The target is a regulatory LuxR family protein from Enterobacteriaceae.

Target sequence: MDVLINGSLNNCHKLFPELTIWQLEIMVLYSAGLTQKEIASIKKISKQAVSKALNDSKDRYHLENLESIRYVFIARRLSHIPF

Starting antibody Fv, numbered sequentially along each chain: VH: DVQLQESGPSLVKPSQTLSLTCSVTGDSITNDYWSWIRKFPGNRLEYMGYVESSESAVYNPSLKSRISITRDTSKNQYYLDLNSVTTEDTATYYCANEQLDYWGQGTLVTVSA VL: DIVLTQSPATLSVTPGNSVSLSCRASQSISDILHWYQQKSHESPRLLIKYASTRESGIPSRFRGRGRGTRFRLSINSVETEDFGMYFCQQRKSFPYTFGGGTKLEIK

In silico complex, binder last:
């Protein structure tokens, strides 16, 4: 059960077109505060698959560290919330 | 090594449903998202849609009312159903992961009366 | 839908010479353009992702460049194994679309 993500990521993906949908799913979970180990456990995938998705995302955005992935996610989501 | 193989009929009559299976070996289908692509005569490629780990699917709007992509994790397979086919649906059908870095060999499906 | 126009439709070349293939997008797609090769009787093979990044195992004679609406794939010193179809694909906006292809054939 994935209580953290409910439904398709297709609309969220419009804000992050630089990533694959798979990478986006991992980025969403990581940005929610989960560790790589927790993501691997919840998704029932290897820690290496999680690490690859996060590092590919970091490299795609030319970031210096994984923590900055969370900043990209938050900034784009906040800048696109209608008021 | 991840390998994909399409299976299903090579000939379908107009108005019937085209149903294809993609069998995945070398990895679990839960570790990726999975898509169908077709190549028409004349080398035109069309991205048909994909299925996510949540079993939600996203379809090309040109096909949305006719297409269904589903998966079965216990068999490590995913499926294409395309309803109400016409001769314009004659194409080589490929299964692939969502990033398109693993492809099946392709299967030609001819729609003919 | 974003339309990708590939040119030329056919490119004849003698092995050892270099070629350049063009892909033009109907609107900006940043660098979210990928190149595929398809040889006779084979499935497509990813060559270049994000305009310029070679996929693992792809020879260095393949180079991609471009951003926005104009993209090129260069093949330096074409080898006999390089003949076949080349397709570009955008993944900026769903539905993802492909160009019409360029056939690379022996002169």
């Amino acid at each position: 059960m994935d209580v953290l993500i409910n439904g398709s990521l297709n609309n969220c993906h419009k804000l992050f077109p630089e990533l694959t949908i798979w990478q986006l799913e991992i980025m969403v979970l990581y940005s929610a505060g989960l560790t790589q180990k927790e993501i691997a456990s919840i998704k029932k995938i290897s820690k290496q698959a999680v690490s690859k998705a996060l590092n590919d995302s970091k490299d795609r955005y030319h970031l210096e560290n994984l923590e900055s992935i969370r900043y990209v996610f938050i900034a784009r989501r906040l800048s696109h919330i209608p008021f | 090594d991840v390998q994909l193989q399409e299976s299903g009929p090579s000939l379908v009559k107009p108005s019937q449903t085209l149903s294809l299976t993609c069998s995945v070996t070398g990895d679990s289908i839960t570790n990726d998202y999975w898509s169908w692509i077709r190549k028409f005569p004349g080398n035109r490629l069309e991205y048909m849609g994909y299925v996510e780990s949540s079993e939600s699917a996203v379809y090309n709007p040109s096909l949305k009312s006719r297409i269904s992509i589903t998966r079965d994790t216990s068999k490590n397979q995913y499926y294409l159903d395309l309803n109400s086919v016409t001769t314009e649906d004659t194409a080589t059908y490929y299964c692939a992961n969502e990033q398109l870095d693993y492809w099946g060999q392709g299967t030609l499906v001819t729609v003919s009366a | 839908d974003i339309v990708l126009t590939q040119s030329p439709a056919t490119l004849s070349v003698t092995p050892g010479n270099s070629v350049s293939l063009s892909c033009r997008a109907s609107q900006s797609i940043s660098d979210i353009l990928h190149w595929y090769q398809q040889k006779s009787h084979e499935s497509p093979r990813l060559l270049i992702k994000y305009a310029s990044t070679r996929e693992s195992g792809i020879p260095s004679r393949f180079r991609g460049r471009g951003r926005g609406t104009r993209f090129r794939l260069s093949i330096n010193s074409v080898e006999t194994e390089d003949f076949g179809m080349y397709f570009c694909q955008q993944r900026k906006s769903f539905p993802y679309t492909f160009g019409g292809g360029t056939k690379l054939e022996i002169k």

Every structure and binding effect described here is a computed prediction, and none has been measured.

The first mutant carries H:p.Asn31Leu, and its predicted affinity is about the same as that of the starting design, our initial baseline. (H: and L: mark the antibody's heavy and light chains; residues without a prefix belong to the target.) H:Asn31, in CDR-H1, rests against Ile45 in a target loop, and leucine does the same. A hydrocarbon side chain is a reasonable partner for isoleucine, but here it reaches nothing new. The baseline keeps its asparagine.

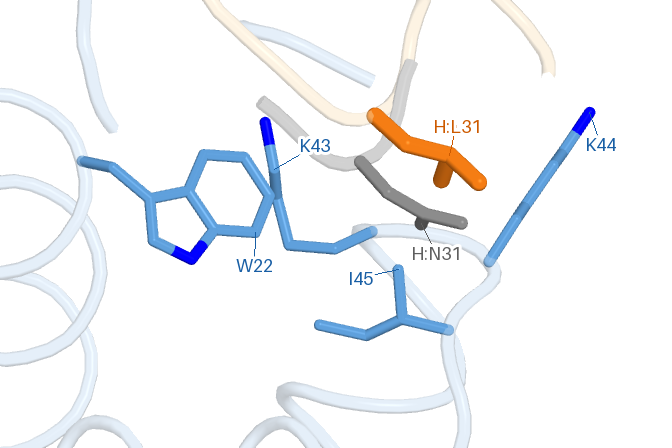
H:p.Asn31Leu near target Trp22, Lys43, Lys44 and Ile45, with the old side chain in gray, the new one in orange and target residues in blue. Dashes in these pictures mark polar contacts in a single prediction; a bond that most other predictions lack is treated as absent in the text.

With H:p.Gln99Asp, in CDR-H3, predicted affinity decreases. The glutamine lies against Thr20, whereas the mutant cannot be placed on the target with confidence. Aspartate is shorter and negatively charged, and either difference could matter, but without a reliable model we cannot tell which. H:Gln99 stays.

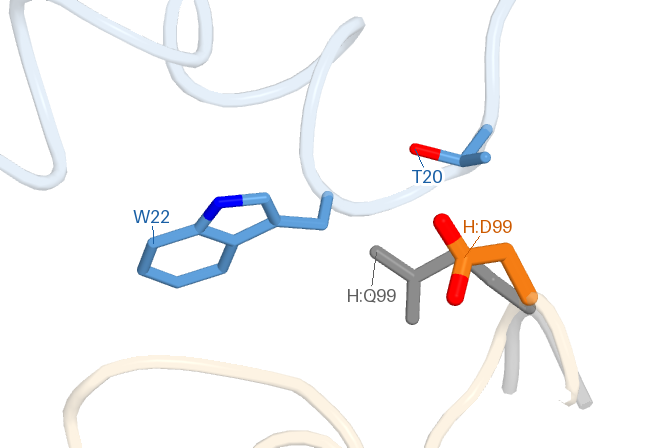
H:p.Gln99Asp with target Thr20 and Trp22.

The CDR-H2 substitution H:p.Glu52Val is predicted to be harmful. In the baseline, the glutamate packs against Ser8 and hydrogen-bonds to it and to the backbone of Leu9. Valine is short, branched and unable to form side-chain hydrogen bonds, so losing these polar links is a plausible cause. That remains an inference, because the mutant gives no trustworthy bound arrangement. It is discarded.

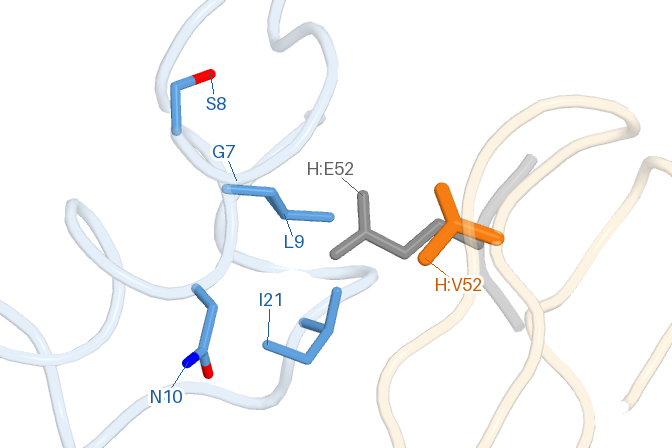
H:p.Glu52Val beside target Gly7, Ser8, Leu9, Asn10 and Ile21.

One position along, H:p.Ser53Lys leaves predicted affinity essentially unchanged. The serine hydroxyl hydrogen-bonds to Glu25 and Lys43. Lysine gives up these bonds and brings its positive charge close to that of Lys43. This looks unfavorable, and the contacts do not explain why it is tolerated, although a flexible side chain may be able to limit the repulsion. With nothing gained, the baseline retains serine.

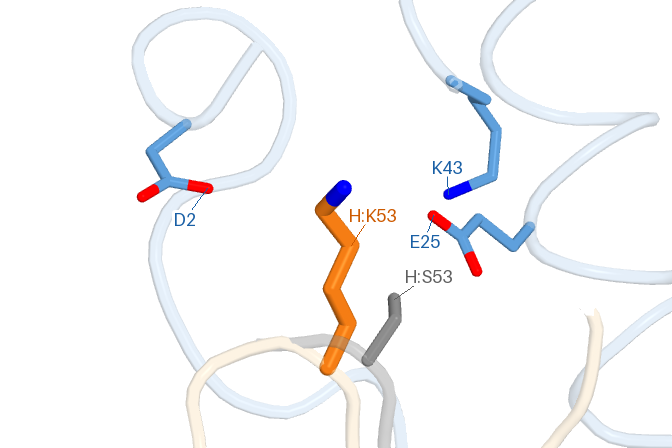
H:p.Ser53Lys among target Asp2, Glu25 and Lys43.

In CDR-L1, L:p.Asp31Glu is predicted to be harmless, though no improvement. The aspartate forms a salt bridge with Arg60, on a target helix. Glutamate has the same charge and an extra methylene group, yet it only grazes the arginine. Keeping a charge therefore does not guarantee keeping a salt bridge, and this particular bridge seems to be dispensable. L:Asp31 remains in place.

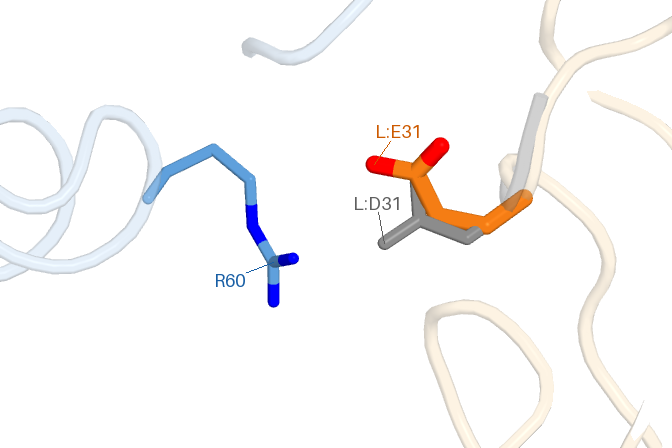
L:p.Asp31Glu with target Arg60.

Back in CDR-H2, H:p.Ser53Trp gives a poorer predicted binder. Serine's hydrogen bonds to Glu25 and Lys43 are again at stake, and this time no dependable complex emerges. Since lysine also loses those bonds at no apparent cost, their loss alone is an unlikely explanation. More probably, the site can accommodate a slender, flexible chain but not a broad, rigid indole ring. The baseline is unchanged.

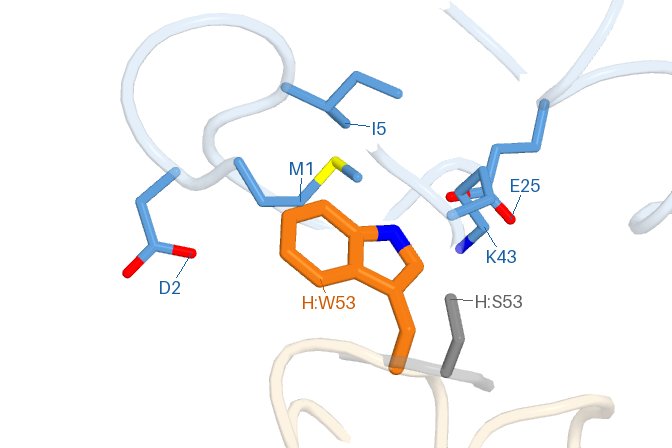
H:p.Ser53Trp and target Met1, Asp2, Ile5, Glu25 and Lys43.

The substitution H:p.Tyr50Leu, also in CDR-H2, is expected to enhance affinity greatly. The tyrosine packs against Ile21, while the smaller leucine hardly reaches it, so the local contact actually diminishes. Other parts of the interface shift as well. H:Glu98 in CDR-H3 gains a hydrogen bond to the backbone of Trp22, H:Glu52 lets go of Ser8, and H:Asn31 leaves Ile45. A reasonable reading is that removing the aromatic ring lets the antibody settle differently against the helix bearing Ile21 and Trp22. Notice that a substitution can act mainly through residues other than the one replaced. This mutant becomes the baseline.

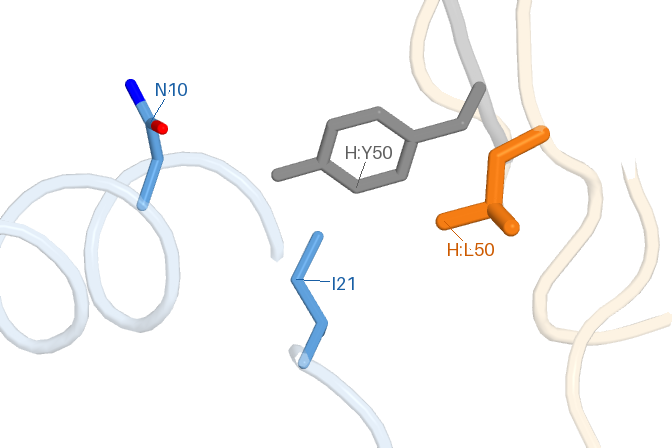
H:p.Tyr50Leu with target Asn10 and Ile21.

On this baseline, H:p.Asn31Ile lowers predicted affinity. H:Asn31 now has a different job from the one it had at the start: it hydrogen-bonds to the backbone of Ser46 and packs against Ala49. Isoleucine has no polar group for that bond and makes only glancing contact with Trp22, Ile45 and Ala49. Even among these nonpolar neighbors, a well-placed amide appears to be worth more than loosely fitted hydrocarbon. The asparagine is kept.

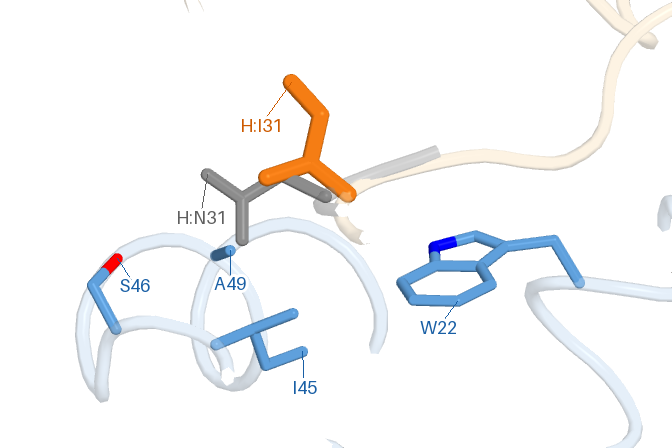
H:p.Asn31Ile surrounded by target Trp22, Ile45, Ser46 and Ala49.

For L:p.Tyr50His, in CDR-L2, predicted affinity increases. The tyrosine packs against Glu18 and Arg60 and hydrogen-bonds to the Glu18 backbone. Histidine preserves the packing against both residues but forms its hydrogen bond with Arg60 instead. An uncharged imidazole can accept a hydrogen bond from arginine while still offering a flat ring to lie against, and that combination may suit this spot better than the longer phenol. The substitution joins H:p.Tyr50Leu in the baseline.

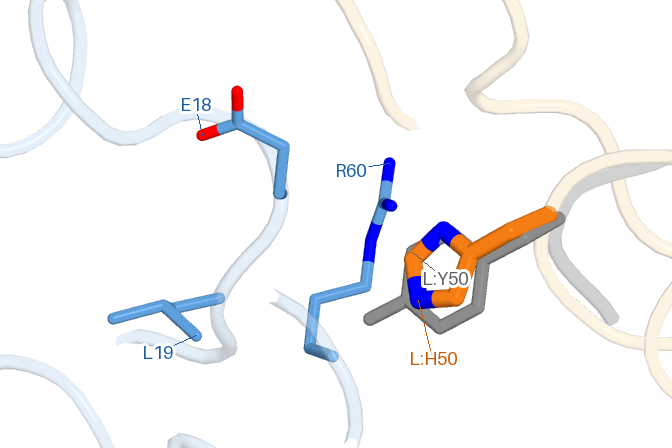
L:p.Tyr50His next to target Glu18, Leu19 and Arg60.

The next mutant repeats H:p.Asn31Leu, which is now expected to reduce affinity. Leucine packs against Ile45, as it did before, and H:Val58 picks up a contact with Asn10, but the hydrogen bond to the Ser46 backbone and the packing against Ala49 are gone. In the starting design, asparagine and leucine both simply leaned on Ile45, so the exchange gave up little. Here it removes a specific polar interaction, which probably accounts for the different result. The effect of a substitution depends on the background in which it is made. H:Asn31 stays.

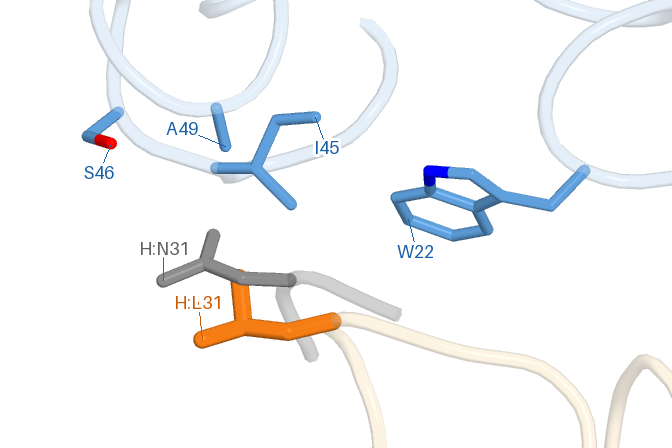
H:p.Asn31Leu with target Trp22, Ile45, Ser46 and Ala49.

At the neighboring CDR-H1 position, H:p.Asp32Asn is predicted to be helpful. The aspartate only brushes Trp22, whereas asparagine packs against it, and H:Gln99 gains a hydrogen bond to Thr20. Because the two side chains are nearly the same size and shape, charge is the likely difference. A carboxylate is costly to strip of water, and a neutral amide can sit more easily against an aromatic ring. This substitution is carried forward into the baseline.

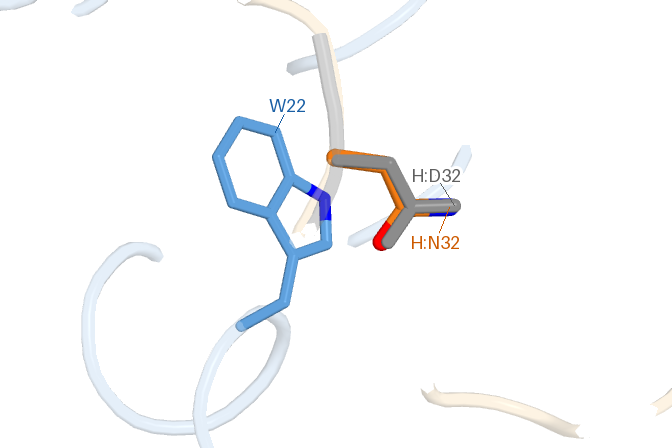
H:p.Asp32Asn beside target Trp22.

In CDR-L3, L:p.Arg91Leu has little effect on predicted affinity. The arginine makes slight contact with Pro17 and Thr20, and leucine keeps only a light touch on Pro17. Exchanging a long, charged side chain for a nonpolar one is a big chemical change, but neither engages the target closely, which may be why it matters so little. The baseline keeps L:Arg91.

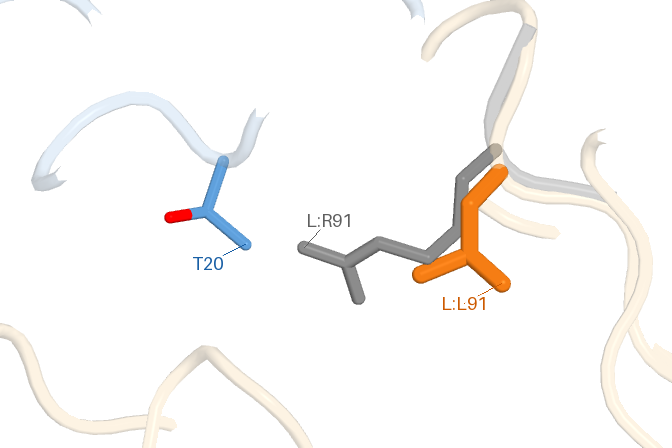
L:p.Arg91Leu near target Thr20.

With H:p.Asn31Ser, predicted affinity decreases sharply. Serine loses the hydrogen bond to the Ser46 backbone and the packing against Ala49, and merely skims Trp22 and Ile45. Elsewhere, H:Gln99 loses its hydrogen bond to Thr20. H:Glu52 regains its hydrogen bond and packing with Ser8, and H:Ser56 bonds to the Ser8 backbone, but these additions do not compensate. Polarity alone is evidently not enough at H:31. Taken with isoleucine and leucine, this suggests that the position needs both the reach and the hydrogen-bonding group of asparagine, which is retained.

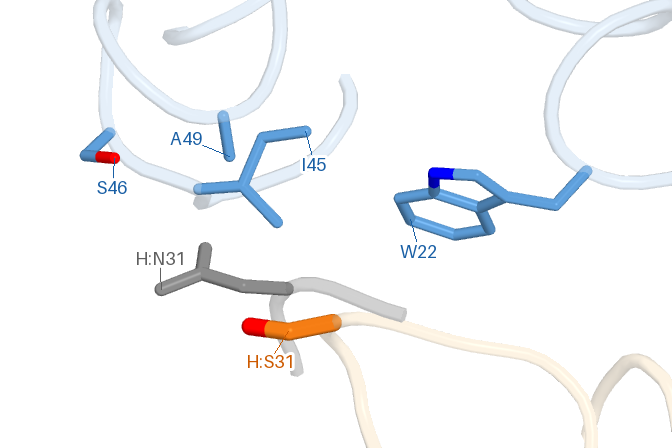
H:p.Asn31Ser with target Trp22, Ile45, Ser46 and Ala49.

The CDR-L1 substitution L:p.Ile32Glu makes a much poorer predicted binder. Isoleucine packs against Pro17 and Glu18 in a target loop. Glutamate abandons that packing and forms a salt bridge with Arg60, while H:Gln99 loses both its hydrogen bond and its packing with Thr20. An exposed salt bridge often yields little, since both charges are already well solvated, and Arg60 has partners in L:Asp31 and L:His50 in the baseline. The nonpolar contact probably does more, perhaps by helping to hold this stretch of the target against CDR-H3. L:Ile32 is kept.

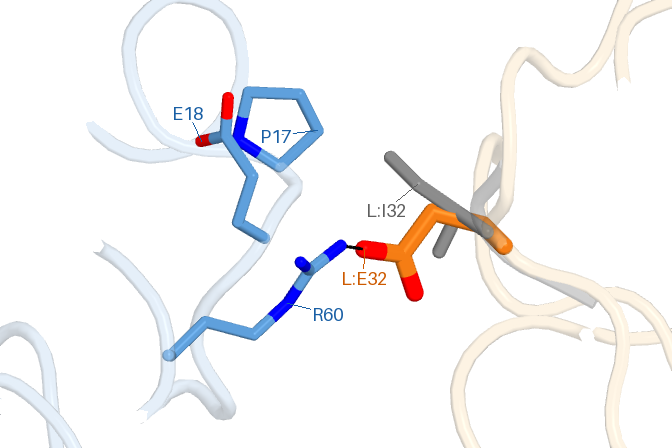
L:p.Ile32Glu with target Pro17, Glu18 and Arg60.

Near the base of CDR-H3, H:p.Asp101Ser is expected to reduce affinity. Neither aspartate nor serine makes a lasting contact with the target, so the contacts offer no explanation. The aspartate might help to shape the loop that presents H:Glu98 and H:Gln99, but that is conjecture. The mutant is not adopted.

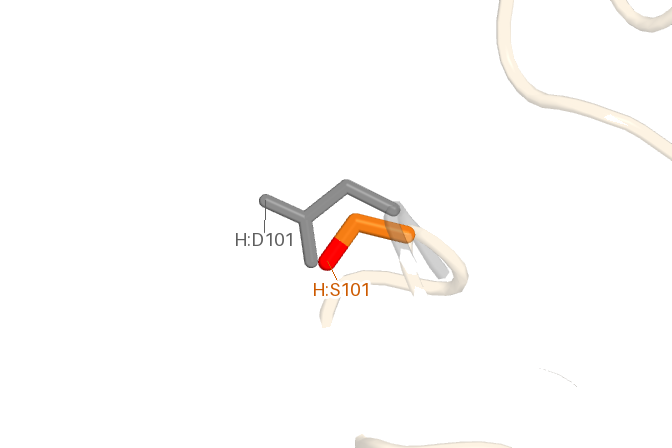
H:p.Asp101Ser, with no target residue close enough to be drawn.

The best design overall combines H:p.Tyr50Leu, L:p.Tyr50His and H:p.Asp32Asn. It is a far better predicted binder than the starting design, and its interface is modelled with confidence.

Final sequence: VH: DVQLQESGPSLVKPSQTLSLTCSVTGDSITNNYWSWIRKFPGNRLEYMGLVESSESAVYNPSLKSRISITRDTSKNQYYLDLNSVTTEDTATYYCANEQLDYWGQGTLVTVSA VL: DIVLTQSPATLSVTPGNSVSLSCRASQSISDILHWYQQKSHESPRLLIKHASTRESGIPSRFRGRGRGTRFRLSINSVETEDFGMYFCQQRKSFPYTFGGGTKLEIK

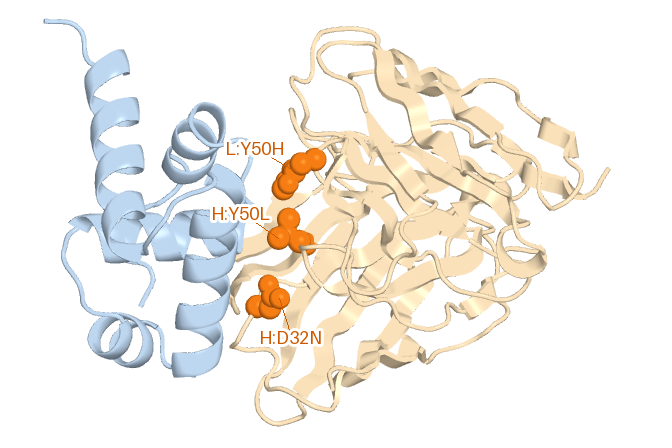
The whole final complex, with the target in pale blue, the antibody in pale orange and the side chains that differ from the start as orange spheres.

For this target, the predictions favor an interface centered on Thr20, Ile21 and Trp22. H:Glu98 packs against Thr20 and Ile21 and hydrogen-bonds to the backbone of Ile21 and Trp22, while H:Gln99 packs against and bonds to Thr20. H:Tyr33, which was never varied, covers Ile21 and Trp22 and bonds to Glu25. Around this center, the models prefer a neutral amide at H:32 against Trp22, asparagine at H:31 to reach the Ser46 backbone and Ala49, and leucine over the bulkier tyrosine at H:50. On the light chain, they favor nonpolar isoleucine at L:32 against Pro17 and Glu18, and histidine at L:50 to pack against and bond to Arg60. L:Lys92 adds packing against Pro17, and L:Asp31 supplies a salt bridge to Arg60, although glutamate there is tolerated.

The predictions argue against a negative charge at H:32 or L:32, a shortened acidic side chain at H:99, and nonpolar or shorter replacements for H:Asn31 once it engages Ser46. They also disfavor tryptophan at H:53 and valine at H:52, both tried only in the starting design, and serine at H:101, even though that position has no steady contact with the target. A new salt bridge to Arg60 or extra bonds to Ser8 are not expected to repay the loss of close packing and hydrogen bonds around Pro17, Thr20 and Ser46.